# A nanobody on the helices of a DUF465 protein

The starting design is a nanobody set against a largely helical surface of its target, a DUF465 domain-containing protein from an Acidobacteriota bacterium.

Target sequence: MAMSVLIGETEAREQLMASNEEFRRLAAEHQVYAEQLEKLTHRSHLSEEEKLQEITLKKKKLMLKDQMYSIVQRHRRQAEVQSR

Starting nanobody: QVQLQESGGGLVQPGGSLRLSCAASGFTISRNTMGWFRQAPGKEREFVAASDYGDGDANYADSVKGRFTISTDNAKNTVYLQMNSLNSGDTAVYYCAALSIILGRGQIRGFDFYWGQGTQVTVSS

Co-folded model of the target and the binder:
Amino acid sequence: MAMSVLIGETEAREQLMASNEEFRRLAAEHQVYAEQLEKLTHRSHLSEEEKLQEITLKKKKLMLKDQMYSIVQRHRRQAEVQSR
Amino acid sequence: QVQLQESGGGLVQPGGSLRLSCAASGFTISRNTMGWFRQAPGKEREFVAASDYGDGDANYADSVKGRFTISTDNAKNTVYLQMNSLNSGDTAVYYCAALSIILGRGQIRGFDFYWGQGTQVTVSS
Repeated sequence: MAMSVLIGETEAREQLMASNEEFRRLAAEHQVYAEQLEKLTHRSHLSEEEKLQEITLKKKKLMLKDQMYSIVQRHRRQAEVQSR
Repeated sequence: QVQLQESGGGLVQPGGSLRLSCAASGFTISRNTMGWFRQAPGKEREFVAASDYGDGDANYADSVKGRFTISTDNAKNTVYLQMNSLNSGDTAVYYCAALSIILGRGQIRGFDFYWGQGTQVTVSS
């Protein structure tokens, strides 16, 4: 009995980056927020406005990550079906 | 023109409750982050709570977790802060704040911050 194996998440992301404009747009926005957040997380003290920035960027980054994860899993299922 | 107008402050006994409101105009709260800050006499202004998309206590200062709840009414474009089990350490001017991210050409071009004028909360016996 052969077991069915989905393509890995890394491979799926690579395929989506090449073929799916919506996924590319989400990934680019995620990277923009991640880079700005990195500047804040290396600071020992945040102003009130920087604290609100940190909270906002973390939430937007998480929302984008969840959206991208859903697209990746759908793609993995579709890739399995097409390969059969 | 963006305006944030706080209301609901006042004098309350220890253990009491208050609900603060922040009505926004010129600004859509459902698409942006809303927050509450407070400043006690002689102290720096500190973060209290931010509007949520997530769960748990990630959006509250440790000193208010479990006692304060932020919420929104998108139809009224208003954010609330429910404050329970108040103690003298909660005496402060409470400020509503809002943040928008400005994007352009796929980059963060800046942030717009807006502050209300503040509402006084005094907890005393």

Numbering runs sequentially along each chain and follows no antibody scheme. The nanobody's framework lies against target Glu48, Glu49, Lys51 and Ile55, while CDR1 meets Leu52 and Thr56. CDR2 reaches Ile55, Lys59 and Met63, and CDR3 spans the surface from Glu49 to Lys60 and across to Val32, Tyr33 and Gln36.

All structures and shifts in binding are computed, and none has been checked by experiment. Each round alters the nanobody and compares it with the reference, the best design so far.

## The CDR2 and CDR3 surfaces

Is aspartate 52 to phenylalanine harmful or helpful to the complex? It is predicted to help, and becomes the reference. In CDR2, the aspartate only grazes target Lys59, whereas the ring packs against Ile55 and Lys59, probably exploiting the lysine's hydrocarbon stem. Binder Asp57 also gains a salt bridge to Lys59, and binder Tyr53 trades packing there for a hydrogen bond to Lys60.

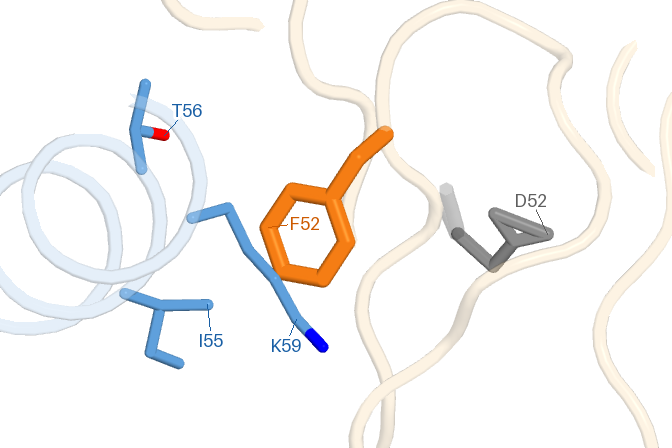
Aspartate 52 to phenylalanine near target Ile55, Thr56 and Lys59, with the old binder laid onto the new pose, the old side chain gray, the new one orange and target residues blue. Each close-up shows one of several predicted models, with close polar atoms joined by dashes; the text counts only contacts that most of the models share.

Which binds more strongly, the reference or phenylalanine 113 to leucine? The reference, by prediction. This CDR3 ring covers target Glu48, Glu49 and Leu52, but the smaller leucine reaches only Glu49.

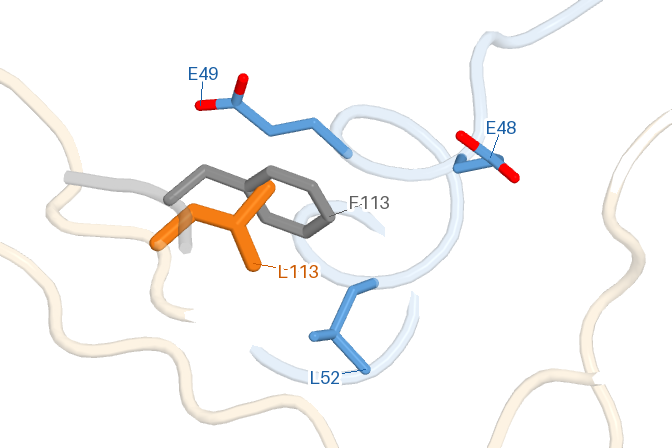
Phenylalanine 113 to leucine beside target Glu48, Glu49 and Leu52.

What is the expected outcome of leucine 103 to phenylalanine? Binding likely improves, and the change is kept. Leucine in CDR3 just brushes target Glu29 and Tyr33, while phenylalanine rests on both and on Val32. A broad ring seems to suit this partly aromatic patch.

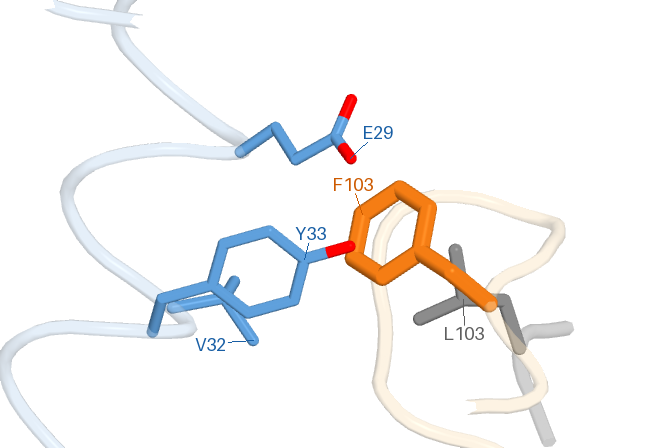
Leucine 103 to phenylalanine beside target Glu29, Val32 and Tyr33.

Is isoleucine 101 to leucine a good or bad idea for binding? A good one, as predicted affinity rises, and it joins the reference. Both CDR3 side chains touch target Tyr33, Thr56, Leu57 and Lys60, so their contacts do not explain the gain. Different branching may fit better, and binder Phe111 now reaches Leu57.

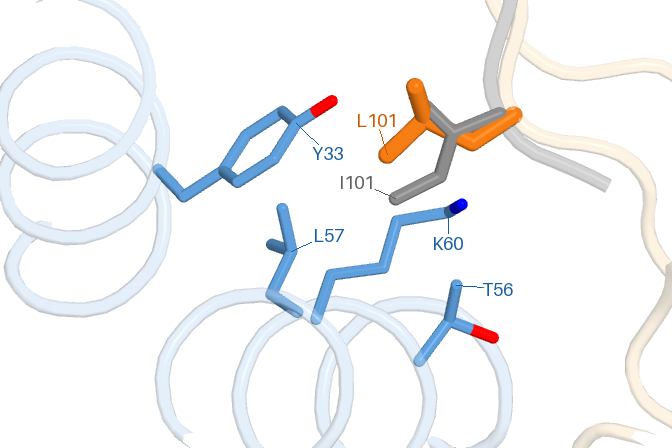
Isoleucine 101 to leucine among target Tyr33, Thr56, Leu57 and Lys60.

Does phenylalanine 103 to glutamate harm or help? It is predicted to harm. Glutamate forms a hydrogen bond to target Tyr33 and a salt bridge to Lys60, but gives up the packing on Glu29, Val32 and Tyr33. The polar links apparently cannot replace that coverage.

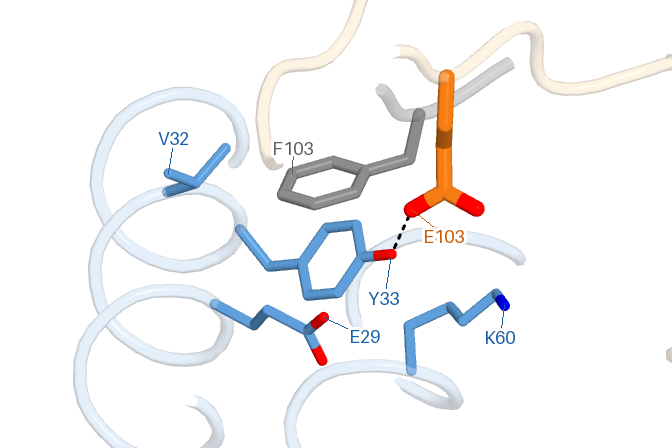
Phenylalanine 103 to glutamate near target Glu29, Val32, Tyr33 and Lys60.

## Loop positions around the contact surface

How does arginine 105 to asparagine rank against the reference? They look equivalent in the model, so arginine stays. Neither residue keeps a lasting contact with the target from this CDR3 position.

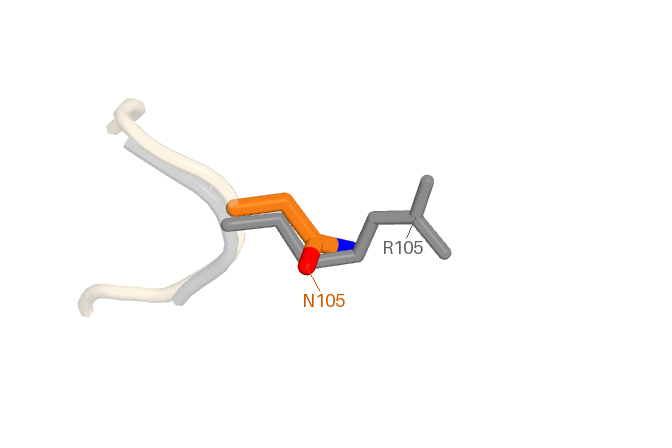
Arginine 105 to asparagine, with no target residue near enough to draw.

What is expected from threonine 28 to serine, asparagine 32 to tyrosine and alanine 58 to proline together? Binding likely improves, and all three carry forward. None of these CDR1 and CDR2 positions holds a steady target contact, before or after. Elsewhere, binder Tyr53 hydrogen-bonds to target Lys60 again and binder Asp57 gains a backbone hydrogen bond to Lys59, while some CDR3 packing goes. Altered loop shape may be responsible, but no single change can be credited.

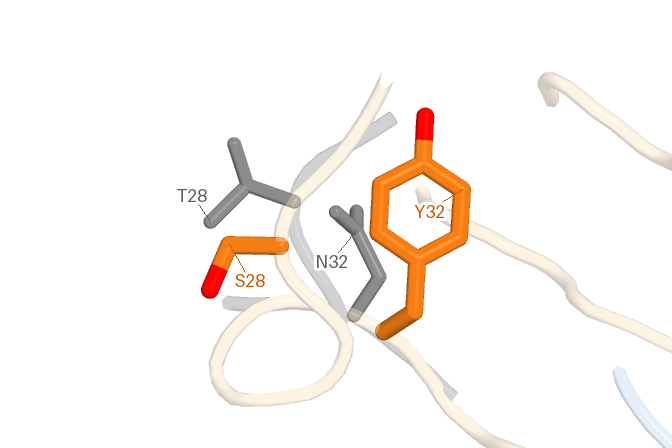
Threonine 28 to serine and asparagine 32 to tyrosine, with no target residue near enough to draw.

## Around target Leu52 and Ile55

Is combining glycine 35 to phenylalanine, asparagine 59 to tyrosine and phenylalanine 103 to histidine a good or bad idea? Bad, as predicted binding drops sharply. In CDR1, the new ring packs on target Leu52 and Ile55, where glycine only skims Leu52. In CDR2, tyrosine loses most of asparagine's contact with Ile55. Histidine swaps the Phe103 packing for a hydrogen bond to target Tyr33. The blame cannot be divided among them.

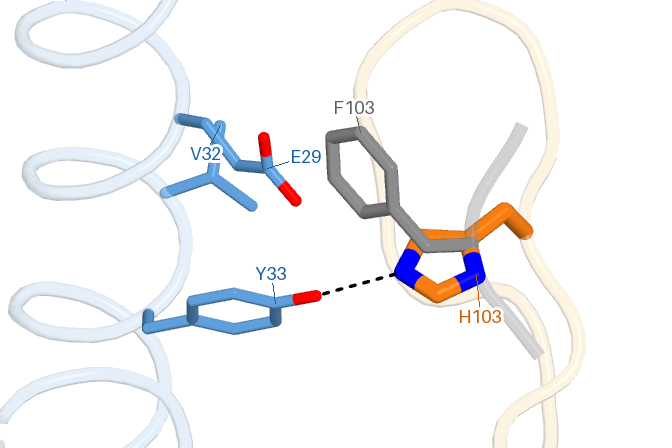
Phenylalanine 103 to histidine beside target Glu29, Val32 and Tyr33.

Is phenylalanine 113 to tryptophan harmful or helpful? Very harmful, the model predicts. Both rings touch target Glu49 and Leu52, but binder Arg45 loses its packing on Glu48 and binder Tyr53 its hydrogen bond to Lys60. The larger ring may push the nanobody out of position.

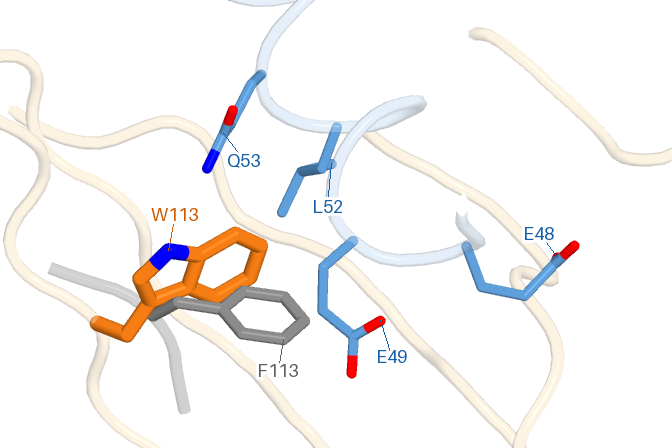
Phenylalanine 113 to tryptophan near target Glu48, Glu49, Leu52 and Gln53.

Which is stronger, leucine 99 to phenylalanine or the reference? Neither in the prediction, so leucine remains. The ring keeps this CDR3 position's contacts with target Leu52, Gln53 and Thr56 and adds Glu49, to no evident benefit.

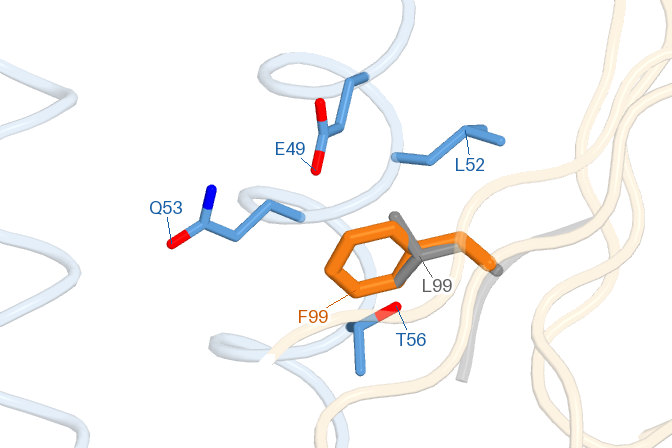
Leucine 99 to phenylalanine beside target Glu49, Leu52, Gln53 and Thr56.

What is the expected effect of glycine 35 to arginine? Binding is likely much impaired. Glycine sits just at the edge of target Leu52, and with arginine the complex cannot be placed reliably. A long, charged side chain probably finds too little room there.

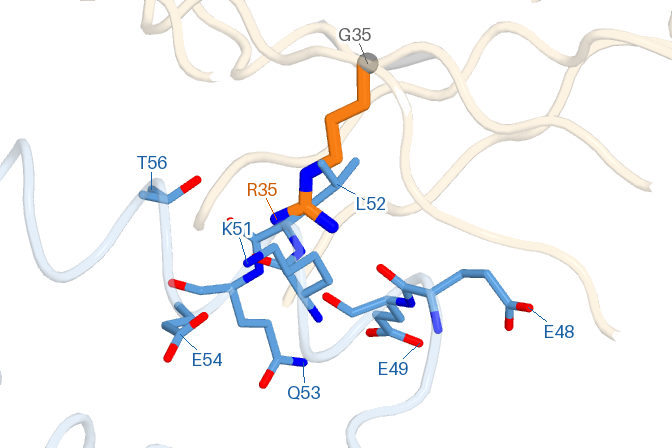
Glycine 35 to arginine, laid onto the earlier design's pose, near target Glu48, Lys51, Leu52 and Thr56.

Is alanine 98 to lysine a good or bad idea? Bad, with a steep fall in predicted affinity. At the base of CDR3, alanine lightly touches target Leu52, while lysine finds no steady partner. Binder Phe47 loses its packing on Lys51 and Ile55, suggesting that the framework shifts.

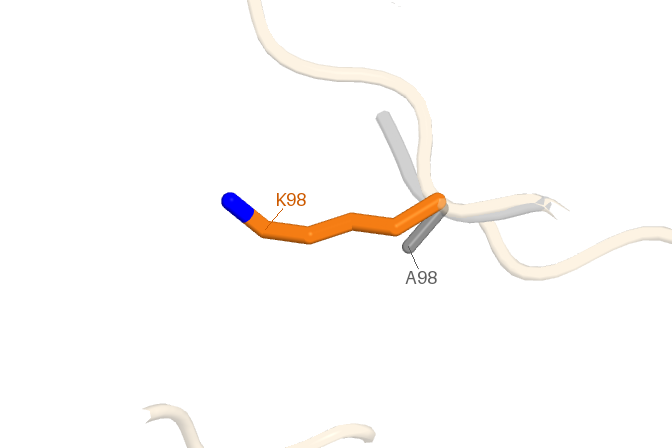
Alanine 98 to lysine, with the old binder laid onto the new pose and no target residue near enough to draw.

Does phenylalanine 113 to threonine harm or help? The prediction is harm. The short, polar side chain loses the ring's hold on target Glu49 and Leu52. With leucine and tryptophan also faring worse, this site seems to want phenylalanine's size and shape.

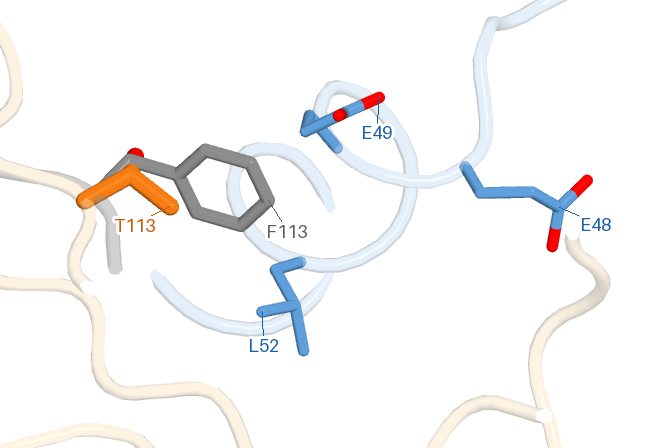
Phenylalanine 113 to threonine near target Glu48, Glu49 and Leu52.

## CDR2 and the base of CDR3

How does asparagine 59 to glutamine rank against the reference? They are modelled as about equal, and asparagine stays. Both amides lie against target Ile55, so the extra length appears to matter little.

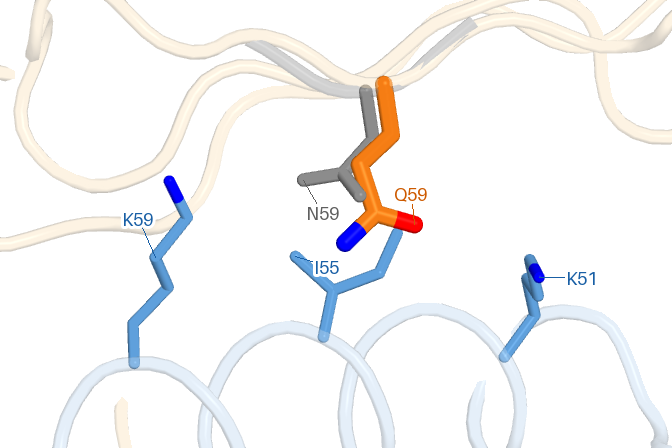
Asparagine 59 to glutamine near target Lys51, Ile55 and Lys59.

What is expected of tyrosine 53 to tryptophan? Binding is likely impaired. Tryptophan exchanges the hydrogen bond to target Lys60 for packing on Lys59, Lys60 and Met63. Meanwhile binder Phe52 loses Thr56, Lys60 and Met63, though it gains Ile55, so the neighboring rings may compete for one surface.

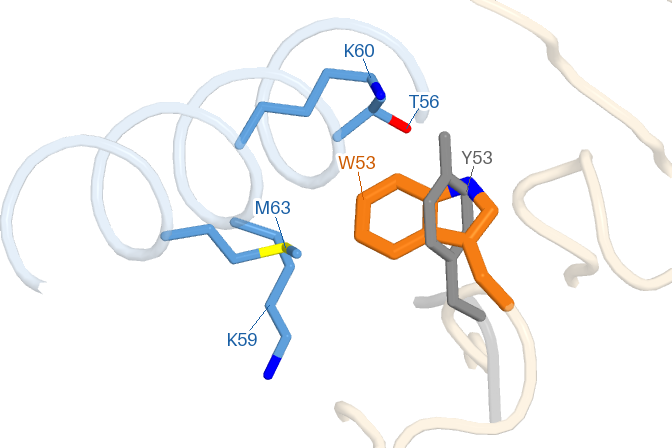
Tyrosine 53 to tryptophan beside target Thr56, Lys59, Lys60 and Met63.

Is alanine 97 to valine a good or bad idea? Bad, since predicted binding falls a long way. Valine packs on target Leu52, which alanine scarcely reaches, but binder Arg45 and Trp115 both lose their packing on Glu48. Even modest bulk at the base of CDR3 seems to disturb how the framework sits.

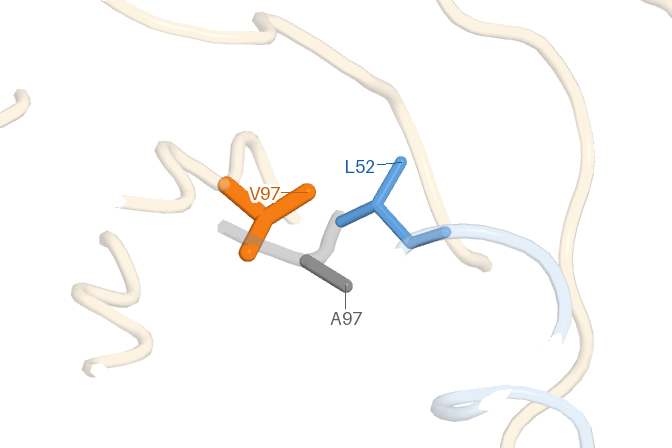
Alanine 97 to valine beside target Leu52.

Are glycine 35 to arginine, tyrosine 53 to leucine and glycine 106 to valine together harmful or helpful? They are predicted to be very harmful. In the reference, Tyr53 hydrogen-bonds to target Lys60, while Gly35 and CDR3's Gly106 graze Leu52 and Val32, respectively. The variant has no trustworthy pose. Arginine 35 alone has the same effect, so the other two changes cannot be judged.

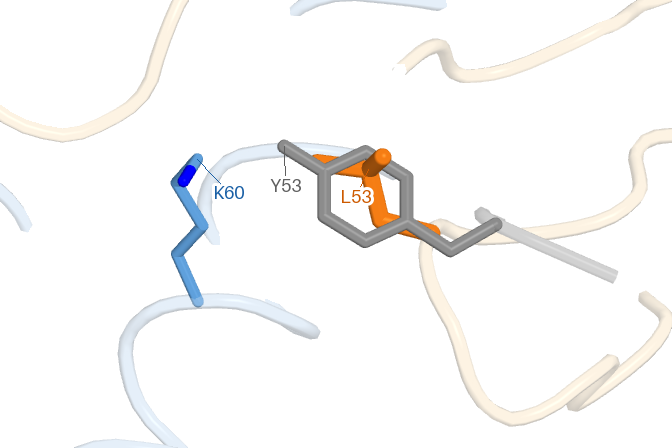
Tyrosine 53 to leucine, laid onto the earlier design's pose, near target Lys60.

## What this target wants

The best design comes from round seven and carries Ser28, Tyr32, Phe52, Pro58, Leu101 and Phe103. It is predicted to bind far better than the start, with a confidently modelled interface.

Final nanobody: QVQLQESGGGLVQPGGSLRLSCAASGFSISRYTMGWFRQAPGKEREFVAASFYGDGDPNYADSVKGRFTISTDNAKNTVYLQMNSLNSGDTAVYYCAALSLIFGRGQIRGFDFYWGQGTQVTVSS

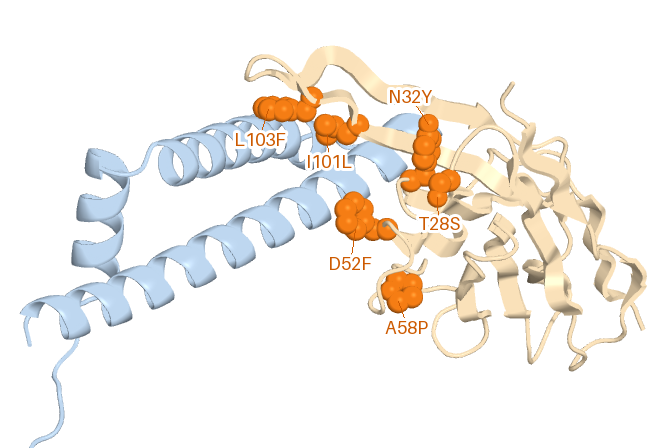
The whole final complex, with the target pale blue, the binder pale orange and side chains that differ from the start as orange spheres.

The predictions favor well-fitted hydrophobic side chains at the main contacts. Binder Phe52 covers target Thr56, Lys59, Lys60 and Met63, and binder Phe103 covers Glu29, Val32 and Tyr33. Binder Leu101 lies on Tyr33, Leu57 and Lys60, and binder Phe113 on Glu49 and Leu52. Position 99 accepts leucine or phenylalanine, and position 59 either amide.

The favored design also pairs binder Tyr53 with target Lys60, and binder Asp55 and Asp57 with Lys59. Its framework residues Phe37, Arg45, Phe47 and Trp115 rest along the target from Glu48 to Ile55.

Near target Leu52, the predictions favor keeping binder Gly35, Ala97 and Ala98 small. They argue against tryptophan at binder position 53 or 113, smaller residues at 113, and trading the ring at 103 for a charge.